Substitutions in a minibinder against a tetracyclin repressor-like domain

The target is the Tetracyclin repressor-like C-terminal domain-containing protein from Gammaproteobacteria.

Target sequence: MRFWKIGPVIAYDSNLPVVTNFRHSVTVLVEIFNGPYGRLLQHLLGAAQSDPELGEAFAKRWIEPRRQMGREAIVEAVKKGELDPELDPELSMDLIYGVVYYRLTVSFSAMDDGFIEAIVDRDLGGYLVGRSV

Starting binder, 77 residues: QDLQIYILERVLRLLERALRQARRRRREREEDGGDDDDDEDADDDEMHEFMLEMKEFVRPRLRRLRRRRSRRRRRRR

Predicted complex (target, then binder):
């Protein structure tokens, strides 16, 4: 299984650690916004603020597919004993991707690989089963 | 309103530009015989489909908003 570099949906590889899958997913999202389609996506996000129907269309076609894949990856990781079942999948995705969109749309701050690793590890790391200090 | 129409017109122009750019990139890959880059082709195809879907949403919505603006202006006169 491979990761998509561009597109609305990222396929997760169930043979990789869940943290690795999420780091890749976030990296691809950041690369999309830094690439040739980033300006368009920024304008769609901005337009969604003044046009709720456009915002719903964007969420359905861009946000929801990504959330669905992330939700399935977390559910599978819990089922396989990789993640603690007390982890809330919706909260984890909000915390990880919420920071990404905050930097894209509010603070306009850069996101490098070190930052991406830190936010994914900070959220999921406390829920990894068998993790020792 | 008029600001909403202006914003959607800008978004539509950006969608059209991005779609032209994506089609041009595909033609260049086909001319170069880039069979070894199937993953890049699939990713571009998915982004292209997303942009088409958003364009097909924006275009008729913009037409509806423009028609409503015209009707309101006629009724006030």
């Amino acid at each position: 299984m491979r990761f998509w570099k561009i597109g609305p949906v990222i396929a997760y590889d169930s043979n990789l650690p869940v943290v690795t899958n999420f780091r890749h997913s976030v990296t691809v999202l950041v690369e999309i916004f830094n690439g040739p389609y980033g300006r368009l996506l920024q304008h769609l996000l901005g337009a969604a603020q003044s046009d709720p129907e456009l915002g719903e269309a964007f969420a359905k076609r861009w946000i929801e597919p990504r959330r669905q894949m992330g939700r399935e990856a977390i559910v599978e990781a819990v089922k396989k004993g990789e993640l603690d079942p007390e982890l809330d999948p919706e909260l984890s995705m909000d915390l990880i991707y919420g920071v990404v969109y905050y930097r894209l749309t509010v603070s306009f701050s850069a996101m490098d690989d070190g930052f991406i690793e830190a936010i994914v590890d900070r959220d999921l790391g406390g829920y990894l089963v068998g993790r020792s200090v | 309103q008029d600001l909403q129409i202006y914003i959607l017109e800008r978004v539509l122009r950006l969608l059209e530009r991005a779609l032209r750019q994506a089609r041009r990139r595909r033609r260049e890959r086909e001319e170069d015989g880039g069979d070894d880059d199937d993953d890049e082709d699939a990713d571009d195809d998915e982004m292209h489909e997303f942009m088409l879907e958003m364009k097909e949403f924006v275009r008729p919505r913009l037409r509806r908003l423009r028609r409503r603006r015209s009707r309101r202006r006629r009724r006030r006169r």

All structures here come from modelling, and every effect on binding is predicted from those models rather than measured.

Round 1. M47K, in the binder's second helix, is predicted to impair binding severely relative to the starting design. The methionine lies against the target's I6, Y37, L41 and W62, a largely nonpolar group that suits its flexible, uncharged side chain. With lysine, the complex can no longer be modelled reliably. Lysine has a similar reach, so the likely problem is a charge placed where nothing can pair with it.

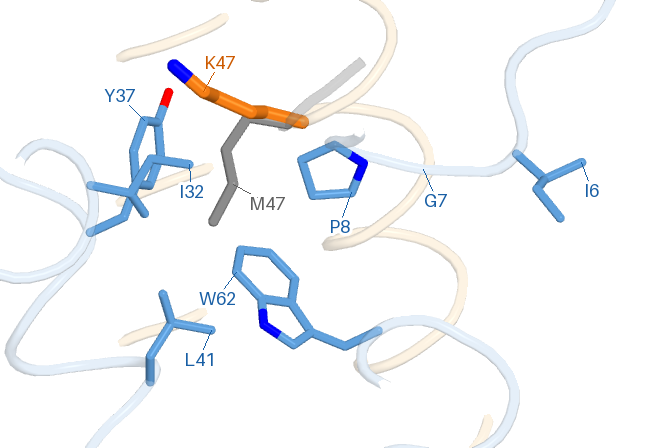
The binder's M47K is shown with target residues I6, Y37, L41 and W62, with the old side chain in gray, the new one in orange and the target in blue. Throughout, dashed lines are the polar contacts of just the one model drawn; the discussion ignores those that don't recur across predictions.

Round 2. With R10W, E46I and R61H together, the modelled interface deteriorates sharply, and no dependable binding arrangement emerges. Binder R10, in the first helix, touches target H43, while binder E46 only grazes target G7, P8 and V9. Binder R61 forms salt bridges with the target's D51 and E53, which a shorter, mostly neutral histidine would struggle to keep. That is a plausible cost, but the three substitutions cannot be judged separately.

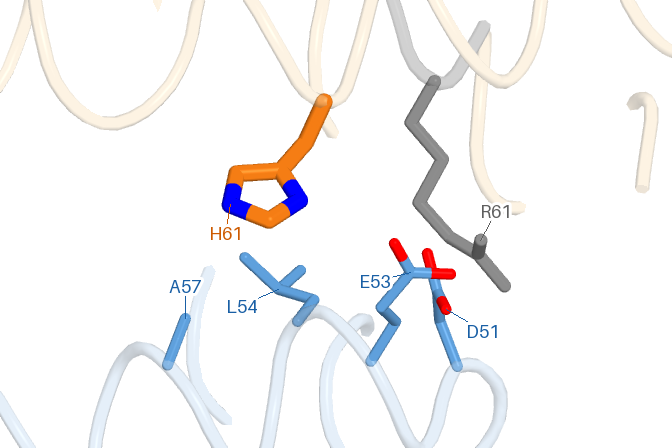
The binder's R61H is shown with target residues D51, E53, L54 and A57.

Round 3. M54W is computed to be unfavorable. The methionine, in the second helix, meets target A57, F58 and R61. Tryptophan keeps A57 and F58 and reaches target L44 and L54, but leaves target R61. Meanwhile binder F50 loses the target's L44 and F58, and a new salt bridge from binder R64 to target E53 does not make up the difference. The large ring appears to gain its contacts at its neighbor's expense.

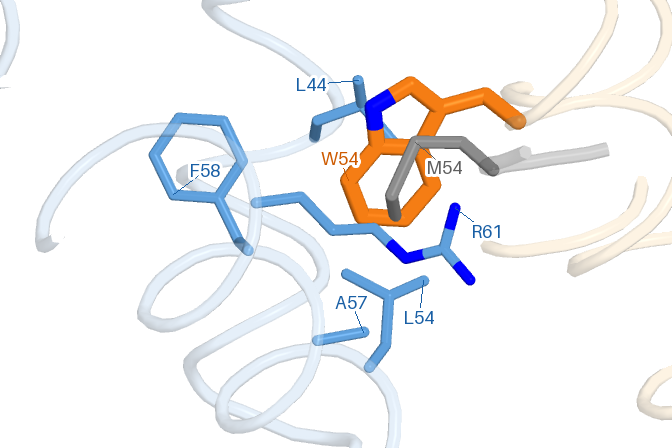
The binder's M54W is shown with target residues L44, L54, A57, F58 and R61.

Round 4. D43I is predicted to improve binding. The aspartate, in the second helix, sits against target K5 and I6 and hydrogen-bonds to the K5 backbone. Isoleucine gives this up and settles against target V9 and I32. Elsewhere, binder R25 gains contact with target P36 and binder D44 hydrogen-bonds to target Y37, although the salt bridge from binder E53 to target R61 disappears. Covering nonpolar side chains seems to be worth more here than the old hydrogen bond. The D43I design becomes the current lead.

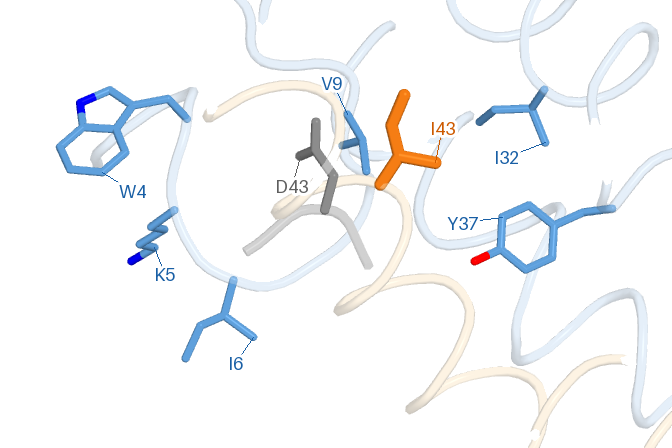
The binder's D43I is shown with target residues K5, I6, V9 and I32.

Round 5. F50Y makes the modelled interaction much weaker than in the current lead. The phenylalanine, in the second helix, nestles among target L41, L44, F58, R61 and W62. Tyrosine loses L41 and F58, and binder M54 also parts from target F58. Only a hydroxyl has been added, which suggests a snug hydrophobic site with neither room nor a partner for a polar tip.

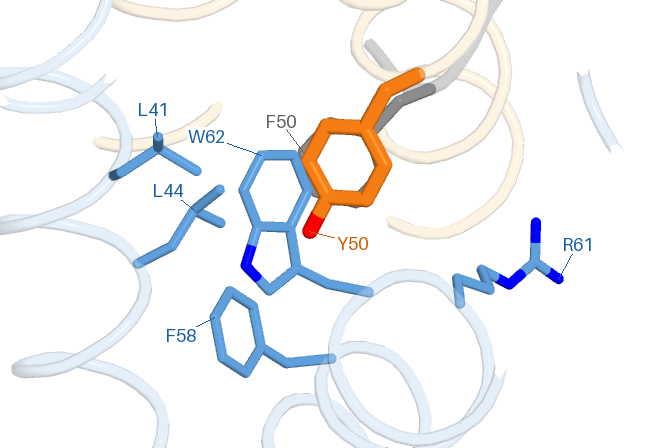
The binder's F50Y is shown with target residues L41, L44, F58, R61 and W62.

Round 6. The design carrying L14V, E46D and R61S is expected to be a weaker binder. Valine at binder position 14 keeps target H43 and adds L40. In the current lead, binder E46 touches target G7 and V9 and hydrogen-bonds to the V9 backbone, whereas the shorter aspartate meets only target P8. Serine at binder position 61 gives up the salt bridges to target D51 and E53, and binder M47 and F50 both lose target L41. Any of these losses could contribute.

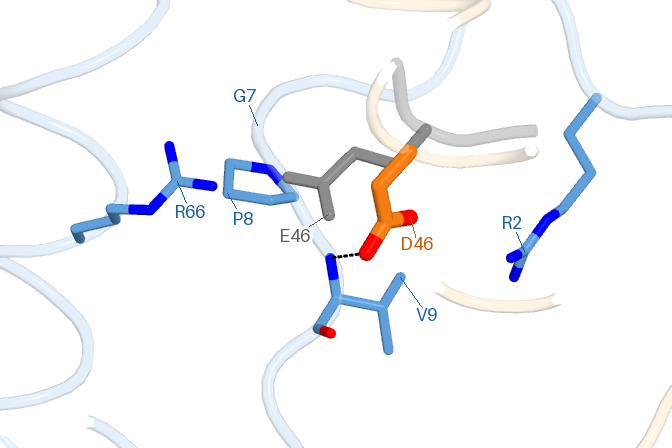
The binder's E46D is shown with target residues G7, P8 and V9.

Round 7. L15N, R26D and F57V are together predicted to impair binding. Asparagine at binder position 15, in the first helix, still touches target L40, but offers an amide where leucine offered a hydrocarbon surface. Binder position 26 has no lasting contact before or after. Valine at binder position 57 keeps target A57 while losing the phenylalanine's contacts with target E53 and L54, and binder M54 loses target F58. Poorer nonpolar packing may outweigh the contacts gained by binder V11 and L14, though no one substitution is isolated.

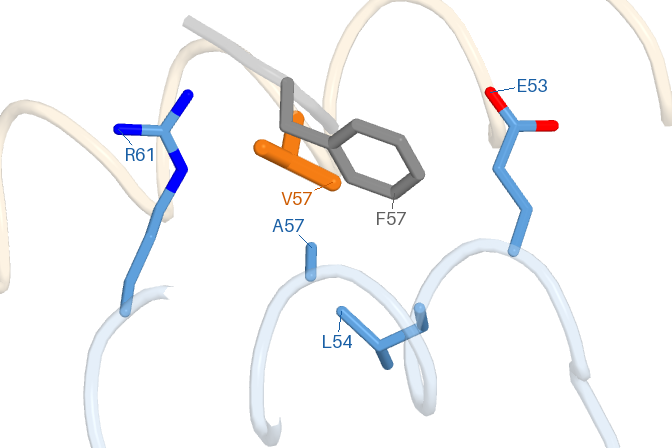
The binder's F57V is shown with target residues E53, L54 and A57.

Round 8. With F50I, the modelled interface deteriorates. Isoleucine retains target R61 and W62 but loses L41, L44 and F58, which the phenylalanine ring reaches. Being hydrophobic is evidently not enough. Taken with the tyrosine result, this suggests that the site needs both the reach of a ring and a nonpolar tip.

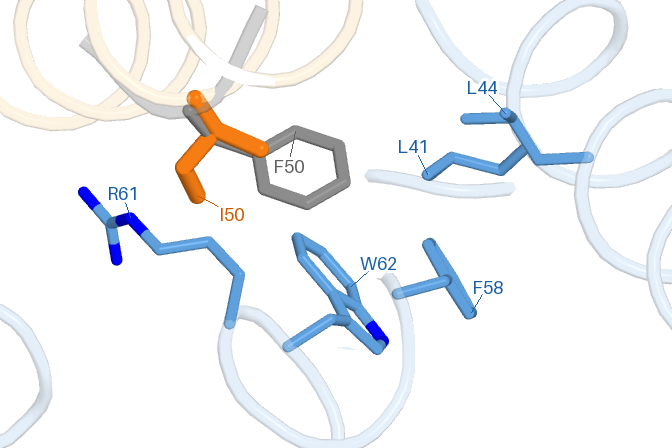
The binder's F50I is shown with target residues L41, L44, F58, R61 and W62.

Round 9. R10Q leaves predicted binding essentially unchanged. The arginine rests against target H43, while glutamine makes no persistent contact. That contact may be worth little, or its loss may be offset by removing a positive charge near target R39. The current lead keeps its arginine.

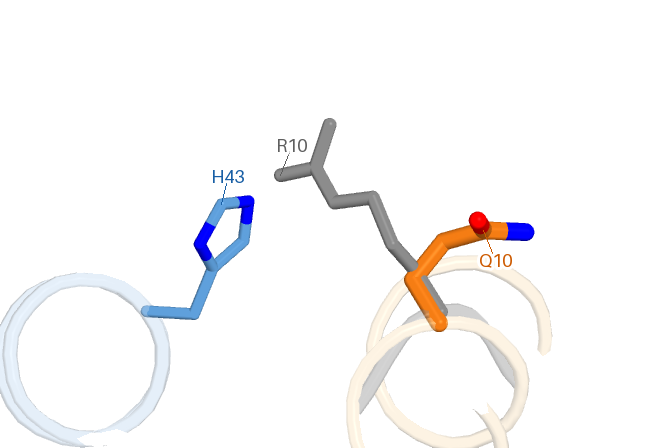
The binder's R10Q is shown with target residue H43.

Round 10. A42E is computed to be about neutral. The alanine, in the second helix, just brushes target V9, and glutamate brushes V9 and R2. Despite the opposite charges, no salt bridge to target R2 appears. The position seems too peripheral to matter much, and the substitution is not kept.

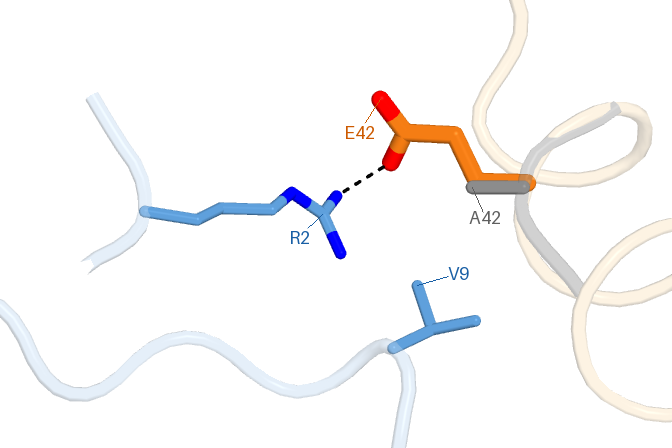
The binder's A42E is shown with target residues R2 and V9.

Round 11. M47R is expected to give a far weaker binder. The methionine's contacts with target Y37, L41 and W62 give way to a complex too uncertain to interpret. Arginine fares as lysine does, supporting the inference that this hydrophobic site cannot accommodate a positive charge.

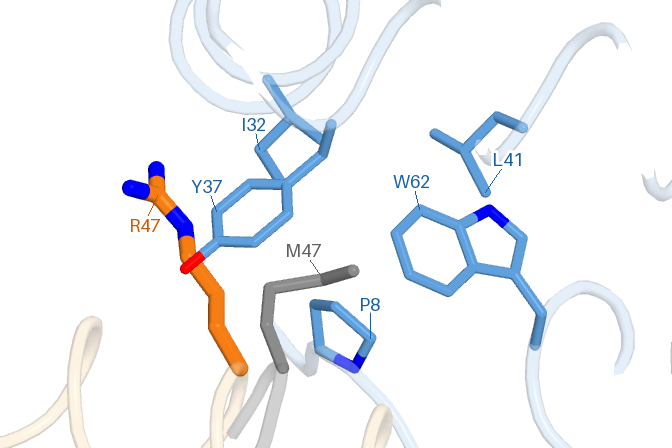
The binder's M47R is shown with target residues Y37, L41 and W62.

Round 12. The modelled interaction gets much weaker with L15Y. Tyrosine touches target L40, as leucine does, so the visible losses lie elsewhere. The hydrogen bonds from binder Q4 to target D51 and from binder R25 to target Y37 vanish, and binder F50 loses target L41. Although binder V11 gains contacts, the bulkier ring probably disturbs how the first helix sits, with effects along its length.

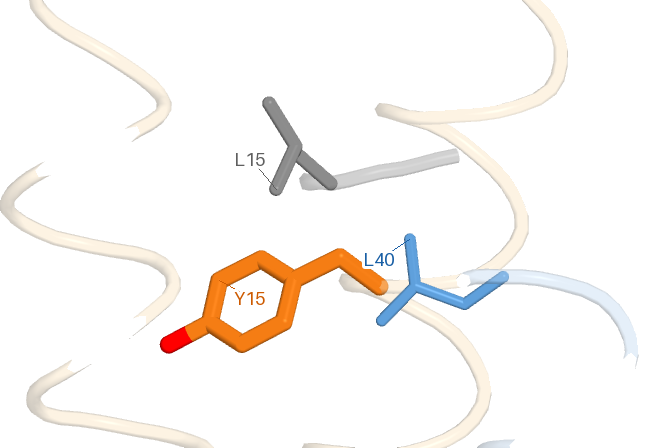
The binder's L15Y is shown with target residue L40.

Round 13. M54V, F57I and R61Y are computed to be strongly unfavorable as a set, leaving no trustworthy model of the complex. In the current lead, these successive turns of the second helix cover target E53, L54, A57, F58 and R61, and binder R61 pairs with target D51 and E53. Shortening two hydrophobic side chains while removing that charge may strip too much from one stretch, but the individual shares are unknown.

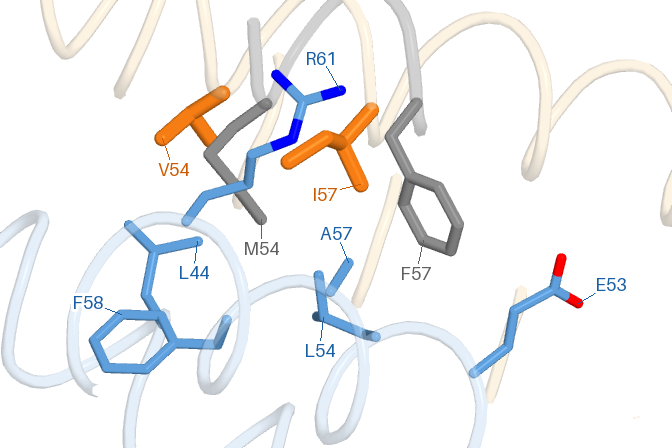
The binder's F57I and M54V are shown with target residues E53, L54, A57, F58 and R61.

Round 14. With L8I, L14F and D44N, the modelled interface is about as good as before. Isoleucine at binder position 8 firms up a faint contact with target D51. Phenylalanine at binder position 14 keeps target H43 and adds R39, and asparagine at binder position 44 preserves the hydrogen bond to target Y37. Binder A18 gains target Y37, while binder R25 loses both P36 and Y37. Gains and losses may cancel, and none of the substitutions is carried forward.

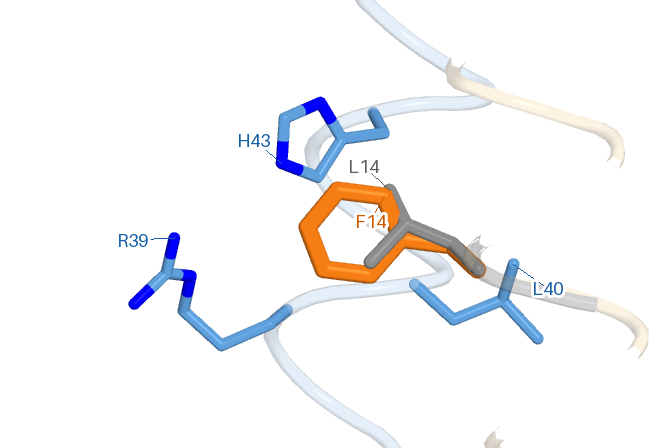
The binder's L14F is shown with target residues R39, L40 and H43.

Round 15. The design with A18N, E46Y and F57V is expected to be a stronger binder. Binder A18, in the first helix, scarcely reaches target L40, whereas asparagine lies against both Y37 and L40. Tyrosine at binder position 46 trades glutamate's backbone hydrogen bond and G7 contact for packing against target V9, I10 and W62, a surface well suited to an aromatic ring. Valine at binder position 57 again keeps only target A57. The added packing at 18 and 46 is a plausible source of the gain, though neither is tested alone. F57V also appears in the unfavorable round 7, so its own effect is unresolved. All three substitutions join D43I in the current lead.

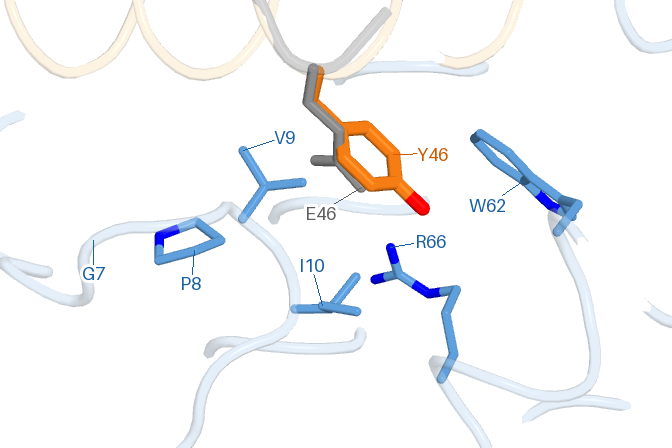
The binder's E46Y is shown with target residues G7, V9, I10 and W62.

Round 16. L15R is predicted to impair binding greatly compared with the new lead. Arginine abandons leucine's contact with target L40 and hydrogen-bonds to the backbone of target P36. The binder shifts: its V11 and L12 now meet target L40, while its Q4 loses target D51 and its I7 loses target A47. A long, charged side chain apparently cannot fill leucine's place, and the first helix settles less favorably.

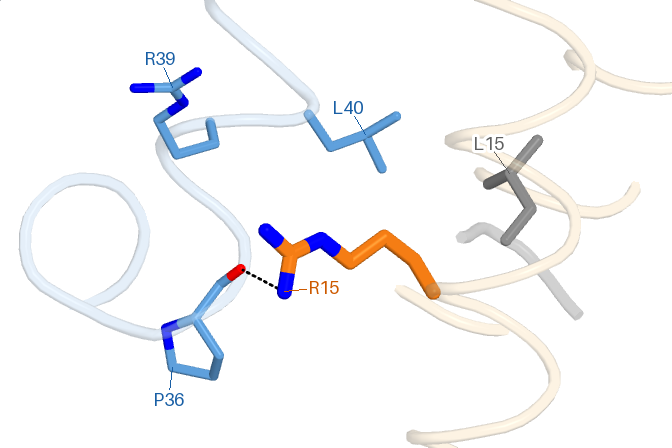
The binder's L15R is shown with target residues P36, R39 and L40, with the old binder superimposed on the new pose.

Round 17. Under L15N, D45I and E53D, the modelled interface deteriorates markedly. Asparagine at binder position 15 only skims target P36, Y37 and L40, and binder position 45 stays clear of the target. Binder E53 has regained its salt bridge to target R61 in the current lead, but aspartate replaces it with a backbone hydrogen bond. The binder shifts again, losing the same Q4 and I7 contacts as in round 16. That resemblance points toward position 15, although the lost salt bridge may also matter.

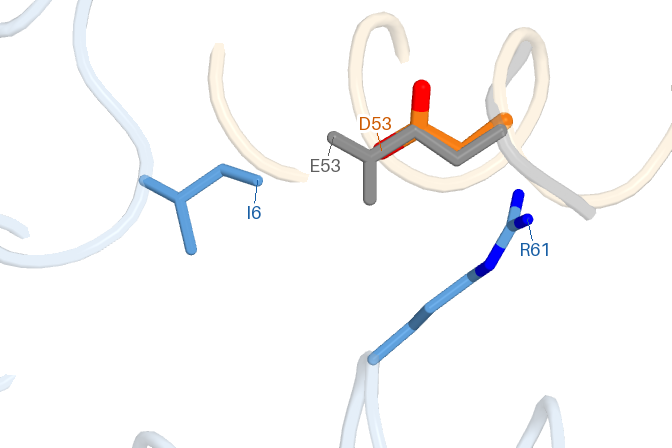
The binder's E53D is shown with target residues I6 and R61.

The best design overall comes from round 15 and carries A18N, D43I, E46Y and F57V. It is predicted to bind better than the starting design, and its interface is modelled with confidence.

Final sequence: QDLQIYILERVLRLLERNLRQARRRRREREEDGGDDDDDEDAIDDYMHEFMLEMKEVVRPRLRRLRRRRSRRRRRRR

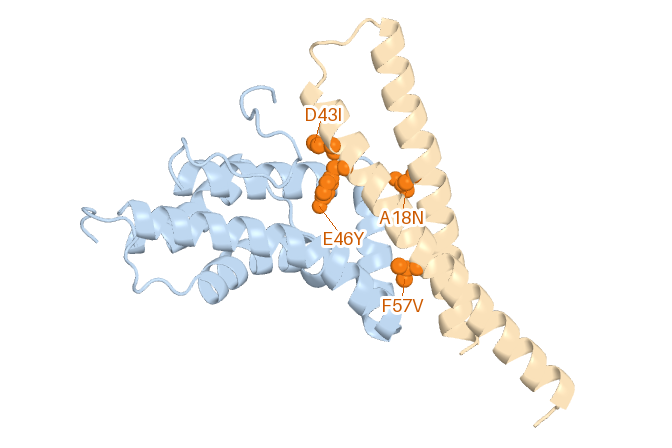
The whole final complex is shown with the target in pale blue, the binder in pale orange and the side chains that differ from the start as orange spheres.

For this target, the predictions favor a closely fitted hydrophobic core. Binder position 50 does best with phenylalanine among target L44, F58, R61 and W62, and position 47 with methionine against target Y37, L41 and W62. Methionine at binder position 54 suits the space beside F50, and leucine at position 15 suits target L40. Next to this core, the models favor a nonpolar side chain at binder position 43, toward target I32. With less certainty, they also favor tyrosine at 46, against target V9, I10 and W62, and asparagine at 18.

Around the edge, the favored design keeps binder R61 paired with target D51 and E53, and binder E53 with target R61, although neither position is tested alone. Binder positions 10 and 42 tolerate the polar substitutions tried. The predictions argue against a positive charge at 47, a hydroxyl or a shorter branched side chain at 50, tryptophan at 54, and bulky or polar replacements at 15.